Designing a minibinder against a Streptomyces recombinase

The target was a resolvase/invertase-type recombinase catalytic domain-containing protein from an unclassified Streptomyces, and the sequence used may be a single domain of it.

Target sequence: MSEQVRAAVFVKGNTPDAALASRAQCEAWAAERGYEVVECYESAGRMDVLLDVMNDIALRRFDVLVAAKTTEFGRQARPVQALVDRANRFGVVVSLVGAAEDLTSPSGHLVLALRTAEDEAIEAREEW

The site lay mainly along a target helix, from S107 to R125, together with the loop just before it. It mixed nonpolar side chains, such as L110, V111 and L114, with charged ones, such as E101, R115 and E118.

Starting minibinder, 64 residues long: MSEQIKEAKELIRKKFENYKKAKEKGLTGDIKVNFLILEKWKKILKENSPELLEYFKEVEKELQ

Predicted complex (target, then binder):
Amino acid sequence: MSEQVRAAVFVKGNTPDAALASRAQCEAWAAERGYEVVECYESAGRMDVLLDVMNDIALRRFDVLVAAKTTEFGRQARPVQALVDRANRFGVVVSLVGAAEDLTSPSGHLVLALRTAEDEAIEAREEW
Amino acid sequence: MSEQIKEAKELIRKKFENYKKAKEKGLTGDIKVNFLILEKWKKILKENSPELLEYFKEVEKELQ
Repeated sequence: MSEQVRAAVFVKGNTPDAALASRAQCEAWAAERGYEVVECYESAGRMDVLLDVMNDIALRRFDVLVAAKTTEFGRQARPVQALVDRANRFGVVVSLVGAAEDLTSPSGHLVLALRTAEDEAIEAREEW
Repeated sequence: MSEQIKEAKELIRKKFENYKKAKEKGLTGDIKVNFLILEKWKKILKENSPELLEYFKEVEKELQ
């Protein structure tokens, strides 16, 4: 009757200690919500790991992607926006530890849009 | 109010504060970049959140 929500955890983890701390936060957050953690991605900032996540979203290998904070996915807003747009397209929720609203909600999209526009304006200036 | 809306309000206020500081210091490049960001944000808010657009305009008037 009940199906348990499947979660994946995404951790940037530039050091082993940072990775363990972020993963523990994400797993505790998932446990509080009754999610089953079925995967953990540790990127160390590499784009290829993020692309793997985007492929797994399209395959619906999990229902929720959990991260400690937005910057775990990257410093630049545009790739994070692409991730969230893909998650929305395939019905996957992107959840942040401690946040009442997920990044896939309308207000989460709005904040990302503001940050993306800021990054693009800064990038245009740097082409001087 | 949601945490994301609170974050949006903080972003708006800080950007206008930085814009005002850039104008006071005559930092022409920063003035141009901040103006472009604020104009882009106004358009996004107009399309997506009348309430945050009203806040944006209030801060704009306050920190002009």

All structures and changes in binding described here were computed, and none was measured. Each design made one swap in the template, meaning the best binder up to that point. Swaps always name binder residues.

The first design, D30I, replaced an acidic residue in the binder's second helix with a branched nonpolar one. The starting binder could not be placed reliably on the target, so its contacts were unknown, here and at every other position. The design ranked worse and was no easier to place. Losing the charge or adding a greasy group could each have been responsible.

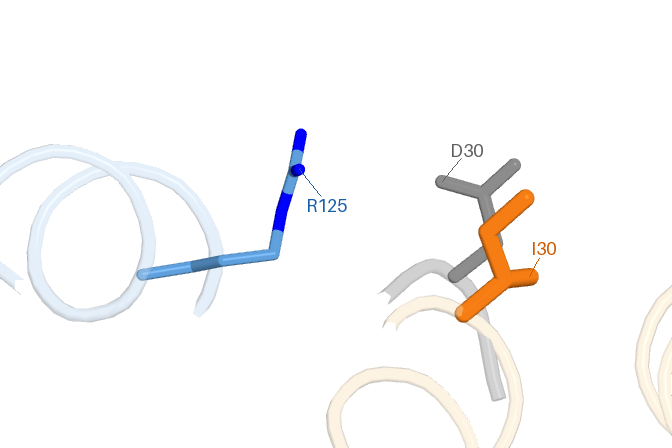
D30I is shown with target R125, with the old side chain in gray, the new one in orange and the target's residues in blue. In every panel, a dashed line is a polar contact in that particular model; a bond that most other predictions lack is treated as absent in the text.

I44L, also in the second helix, moved a side-chain branch while keeping size and nonpolar character. Predicted affinity was essentially unchanged. The binder's placement remained uncertain, and the two isomers seemed interchangeable in this setting.

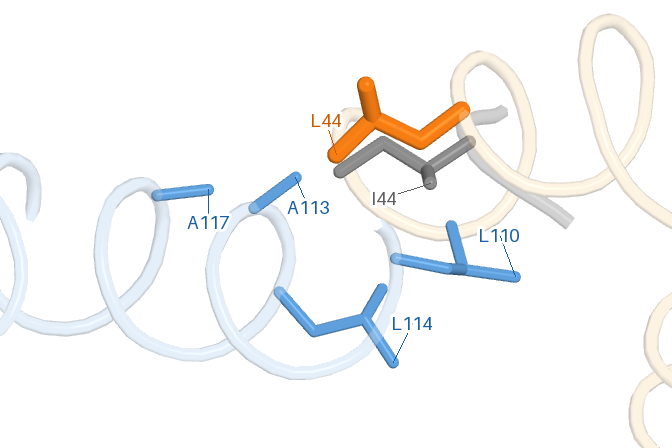
I44L is shown with target L110, A113, L114 and A117.

D30Q exchanged the aspartate for a longer, neutral amide. This swap was predicted to diminish binding, and it yielded no trustworthy contacts. Since polar glutamine and nonpolar isoleucine both fell short, the likely common cause was loss of the negative charge.

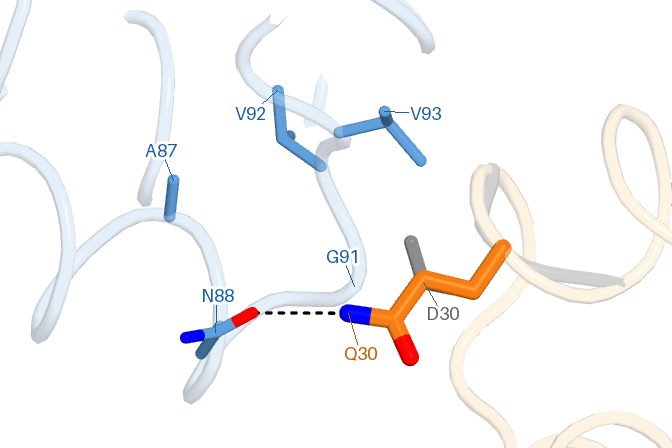
D30Q is shown with target A87, N88, G91, V92 and V93, with the old binder laid onto the new pose.

W41Y put a smaller aromatic side chain into the second helix. It ranked level with the template, and the binding geometry stayed unresolved. Tyrosine, like tryptophan, offers a flat ring and a hydrogen-bond donor, which may explain the tolerance.

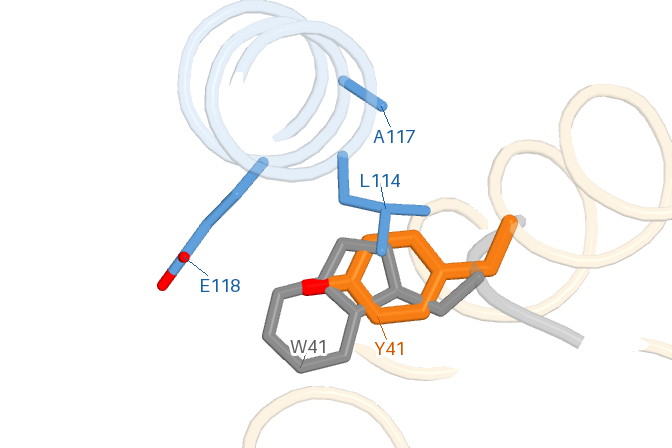
W41Y appears beside target L114, A117 and E118.

In the first helix, L11Y traded leucine for a bulky ring tipped with a hydroxyl. Predicted binding held steady. No dependable arrangement on the target emerged, so there was no sign that the extra bulk had found a use.

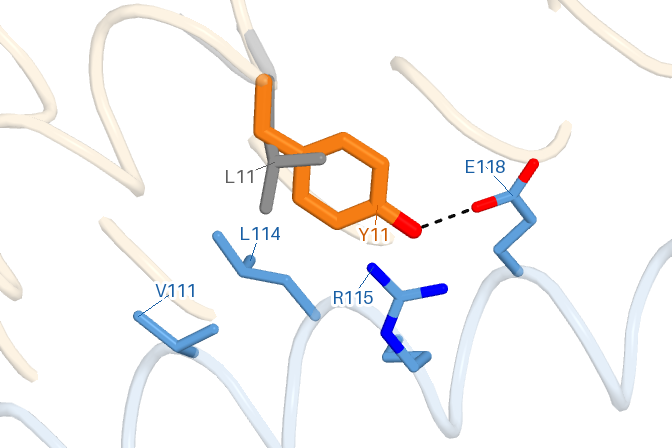
L11Y appears beside target V111, L114, R115 and E118.

I37K replaced a compact nonpolar residue in the second helix with a long, positively charged one. Predicted affinity decreased. The modelled complex was too uncertain to show why, although a charge is generally costly where a side chain must be shielded from water.

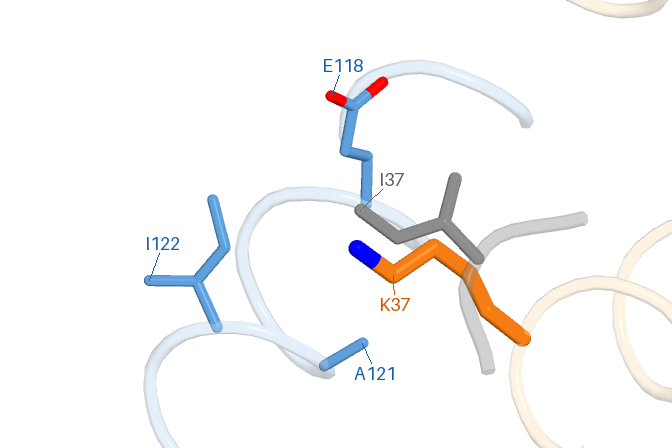
Target E118, A121 and I122 are drawn around I37K.

L11N introduced a polar amide of roughly leucine's shape. The ranking hardly moved. N11 made no consistent contact with the target, and the result suggested that leucine's nonpolar surface had been contributing little.

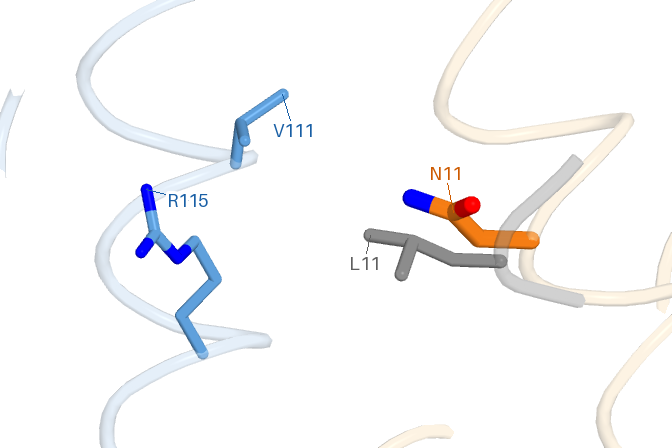
L11N is shown with target V111 and R115.

L11A cut the same side chain back to a methyl group. It was predicted neither to boost nor to diminish binding, and the binder still lacked a settled position. Alanine suits helices, and the atoms removed were apparently dispensable.

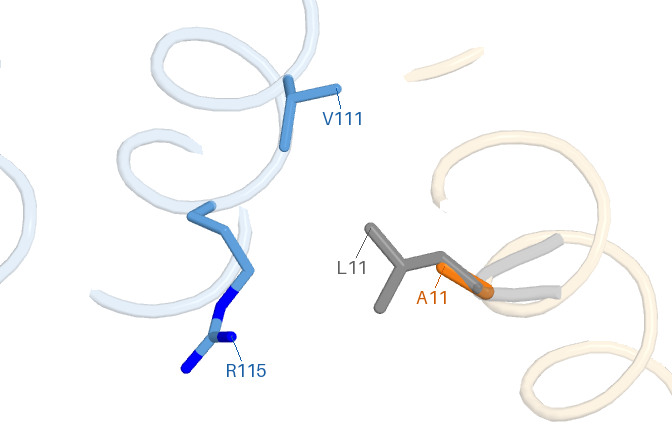
L11A is shown with target V111 and R115.

W41Q replaced the large indole in the second helix with a flexible amide. The design ranked worse, with no reliable contacts to inspect. Glutamine can donate a hydrogen bond just as tyrosine can, so the difference between them pointed to the ring as the useful feature.

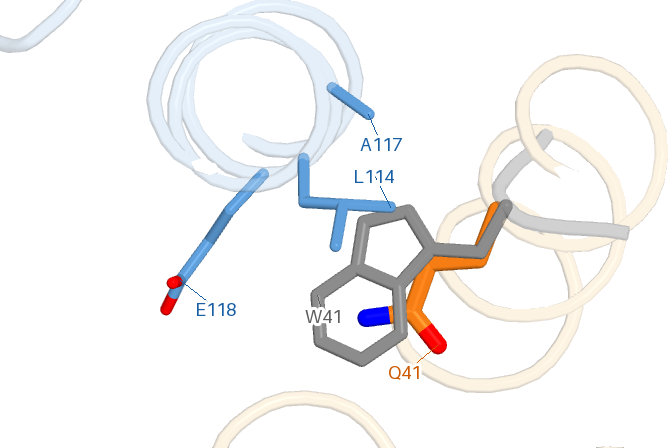
Target L114, A117 and E118 are drawn around W41Q.

I37R put arginine's broad, charged group in place of isoleucine. The swap was predicted to diminish binding, and the complex remained poorly defined. Together with the lysine result, this suggested that position 37 preferred a nonpolar side chain to a long cation.

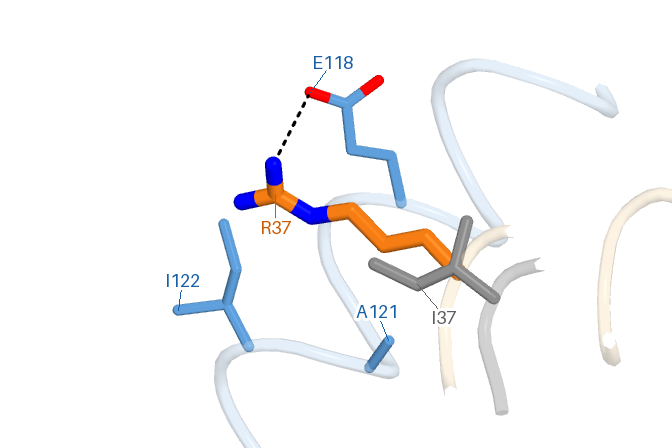
I37R appears beside target E118, A121 and I122.

A8K added length and positive charge at a small residue in the first helix. Predicted affinity stayed about where it was. The lysine's partners could not be assigned, but positive charge was evidently not penalized everywhere on the binder.

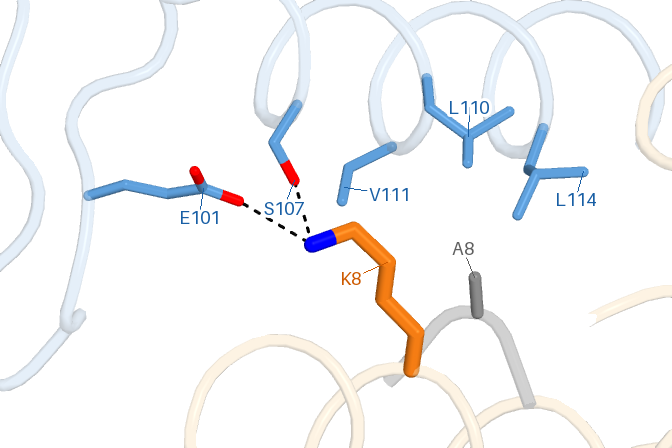
A8K is shown with target E101, S107, L110, V111 and L114.

L11S gave position 11 a small side chain bearing a hydroxyl. It ranked alongside the template, again without a credible docking arrangement. Large, small and polar replacements had now behaved alike, as would be expected if none engaged the target productively.

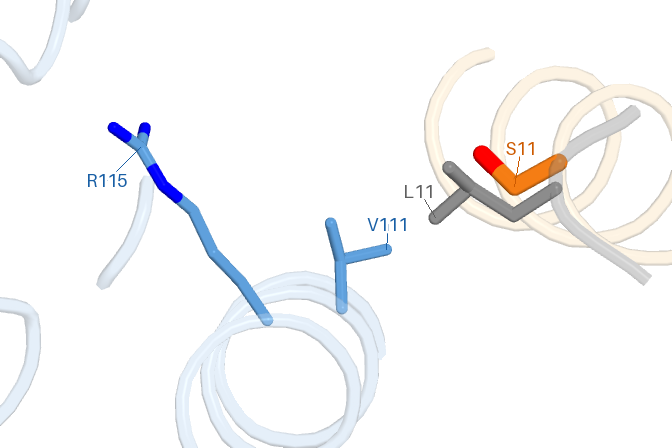
L11S appears beside target V111 and R115.

E3P removed an acidic residue at the start of the first helix and restricted the backbone there. Predicted binding was much the same, and the contacts remained unknown. Proline is often tolerated in a helix's first turn, where its missing backbone NH is not needed for helical hydrogen bonds.

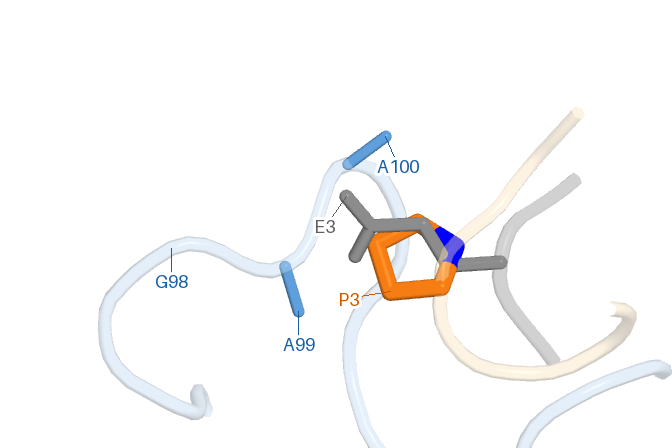
E3P is shown with target G98, A99 and A100.

L11M replaced the branched leucine, whose partners were still undefined, with a longer, unbranched side chain containing sulfur. Predicted affinity increased. The binder now took up a defined position, with M11 resting against target L114 and R115. Methionine probably combined reach with a flexible nonpolar surface, fitting against the leucine and the arginine's hydrocarbon stem in a way that the shorter residues and the rigid tyrosine ring could not. This design became the template, and M11 was carried forward.

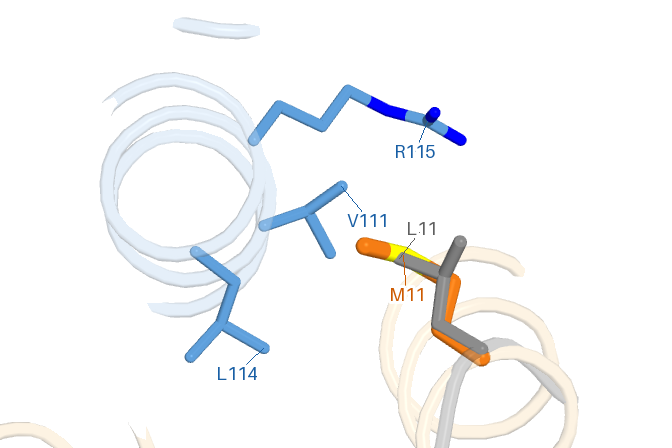
Target V111, L114 and R115 are drawn around L11M.

I37K was then made in this template, where I37 lay against target E118 and A121. The design ranked far worse, and the binder lost its defined placement. Lysine might have been expected to pair with E118, but a nearby acid does not guarantee a salt bridge. Isoleucine had probably been covering A121 and the nonpolar stem of E118, a job poorly suited to lysine or arginine.

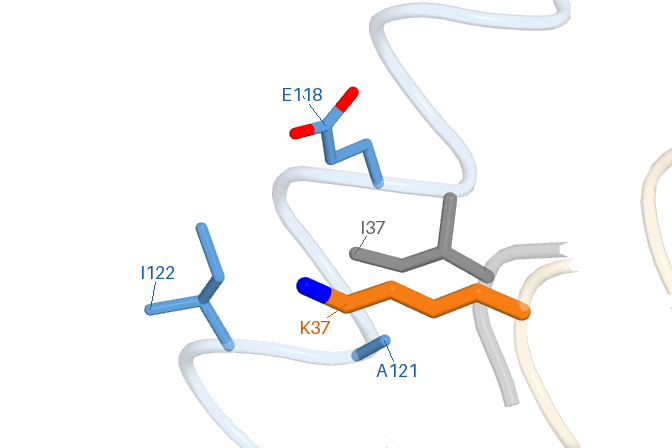
I37K, in the binder carrying M11, is shown with target E118, A121 and I122.

W41L substituted a smaller aliphatic residue for a tryptophan that touched target L114 and E118 and hydrogen-bonded to the backbone of L114. Predicted affinity decreased sharply, and the complex could no longer be modelled with confidence. Leucine is nonpolar but has neither a flat face nor a side-chain donor. With tyrosine tolerated and glutamine disfavored in the starting binder, the position appeared to need an aromatic ring, perhaps one that also donates a hydrogen bond.

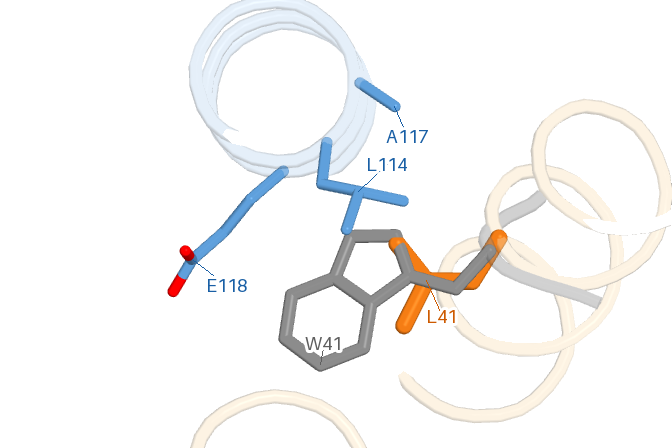
W41L appears beside target L114, A117 and E118.

L45I shifted the branch point of a second-helix residue that contacted target L110 and L114. The design ranked about the same. I45 kept the contact with L114 but lost L110, which binder N48 now touched instead. The gain may have offset the loss, and the template retained L45.

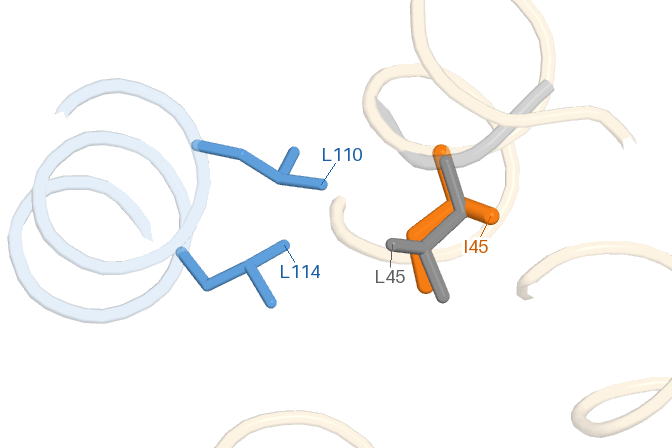
L45I is shown with target L110 and L114.

Q4Y placed an aromatic ring early in the first helix, where glutamine had rested on target S107 and G108. The swap was predicted to boost binding greatly. Y4 kept those neighbors, extended to target E101, D102, L103 and V111, and hydrogen-bonded to the backbone of E101. The ring likely filled the corner between the target's loop and helix, with the hydrogen bond helping to hold it there. The template now carried both Y4 and M11.

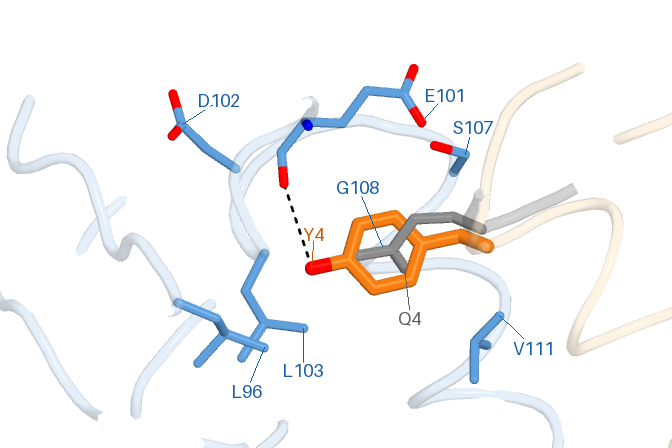
Q4Y is shown with target L96, E101, D102, L103, S107, G108 and V111.

Y4N exchanged that tyrosine, which spanned the target's loop at E101 to L103 and the adjoining helix, for a short amide. Predicted affinity decreased steeply. N4 hydrogen-bonded to target S107 and the backbone of D102 and still touched S107, G108 and V111, but the packing against the loop and the bond to E101 were gone. Both glutamine and asparagine had fared much worse than tyrosine, suggesting that polar contacts could not replace the ring's reach and broad surface.

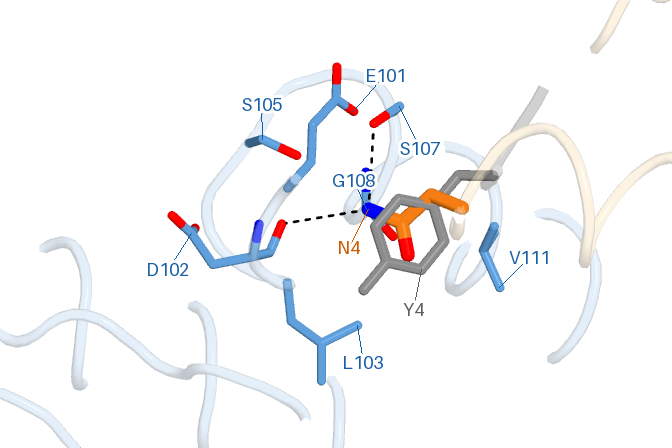
Y4N is shown with target E101, D102, L103, S105, S107, G108 and V111.

The best design overall combined Q4Y and L11M. It ranked far better than the starting binder, and its interface was predicted with confidence.

Final sequence: MSEYIKEAKEMIRKKFENYKKAKEKGLTGDIKVNFLILEKWKKILKENSPELLEYFKEVEKELQ

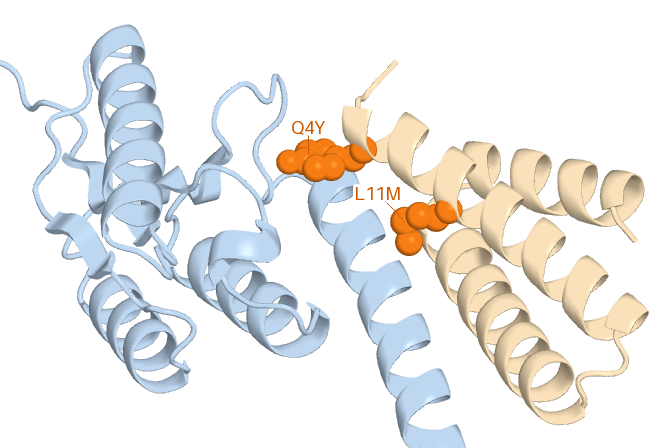
The whole final complex is shown with the target in pale blue, the binder in pale orange and the changed side chains, Y4 and M11, as orange spheres.

The predictions favored a binder that laid two helices along the target helix and reached into the preceding loop. In the first helix, this meant tyrosine at position 4 to bridge loop and helix, and a long, flexible, nonpolar methionine at position 11 against target L114 and R115. In the second, it meant a nonpolar residue such as isoleucine at position 37 and an aromatic one at position 41, where tryptophan bonded to the target backbone. Binder I44 and L45 added nonpolar cover around target L114, and each tolerated its isomer. Binder V33, L36 and K40 gathered around target A121, though they were never varied.

Charged residues bordered this core. In the final model, binder D30 formed a salt bridge with target R125, a plausible reason to keep an acid there and consistent with both swaps at that position. Binder E7 paired with target R115 and binder K15 with target E118, but their contributions were untested. The predictions argued against removing the charge at binder position 30, putting a cation at 37, giving up the ring at 41, or settling for an amide at 4.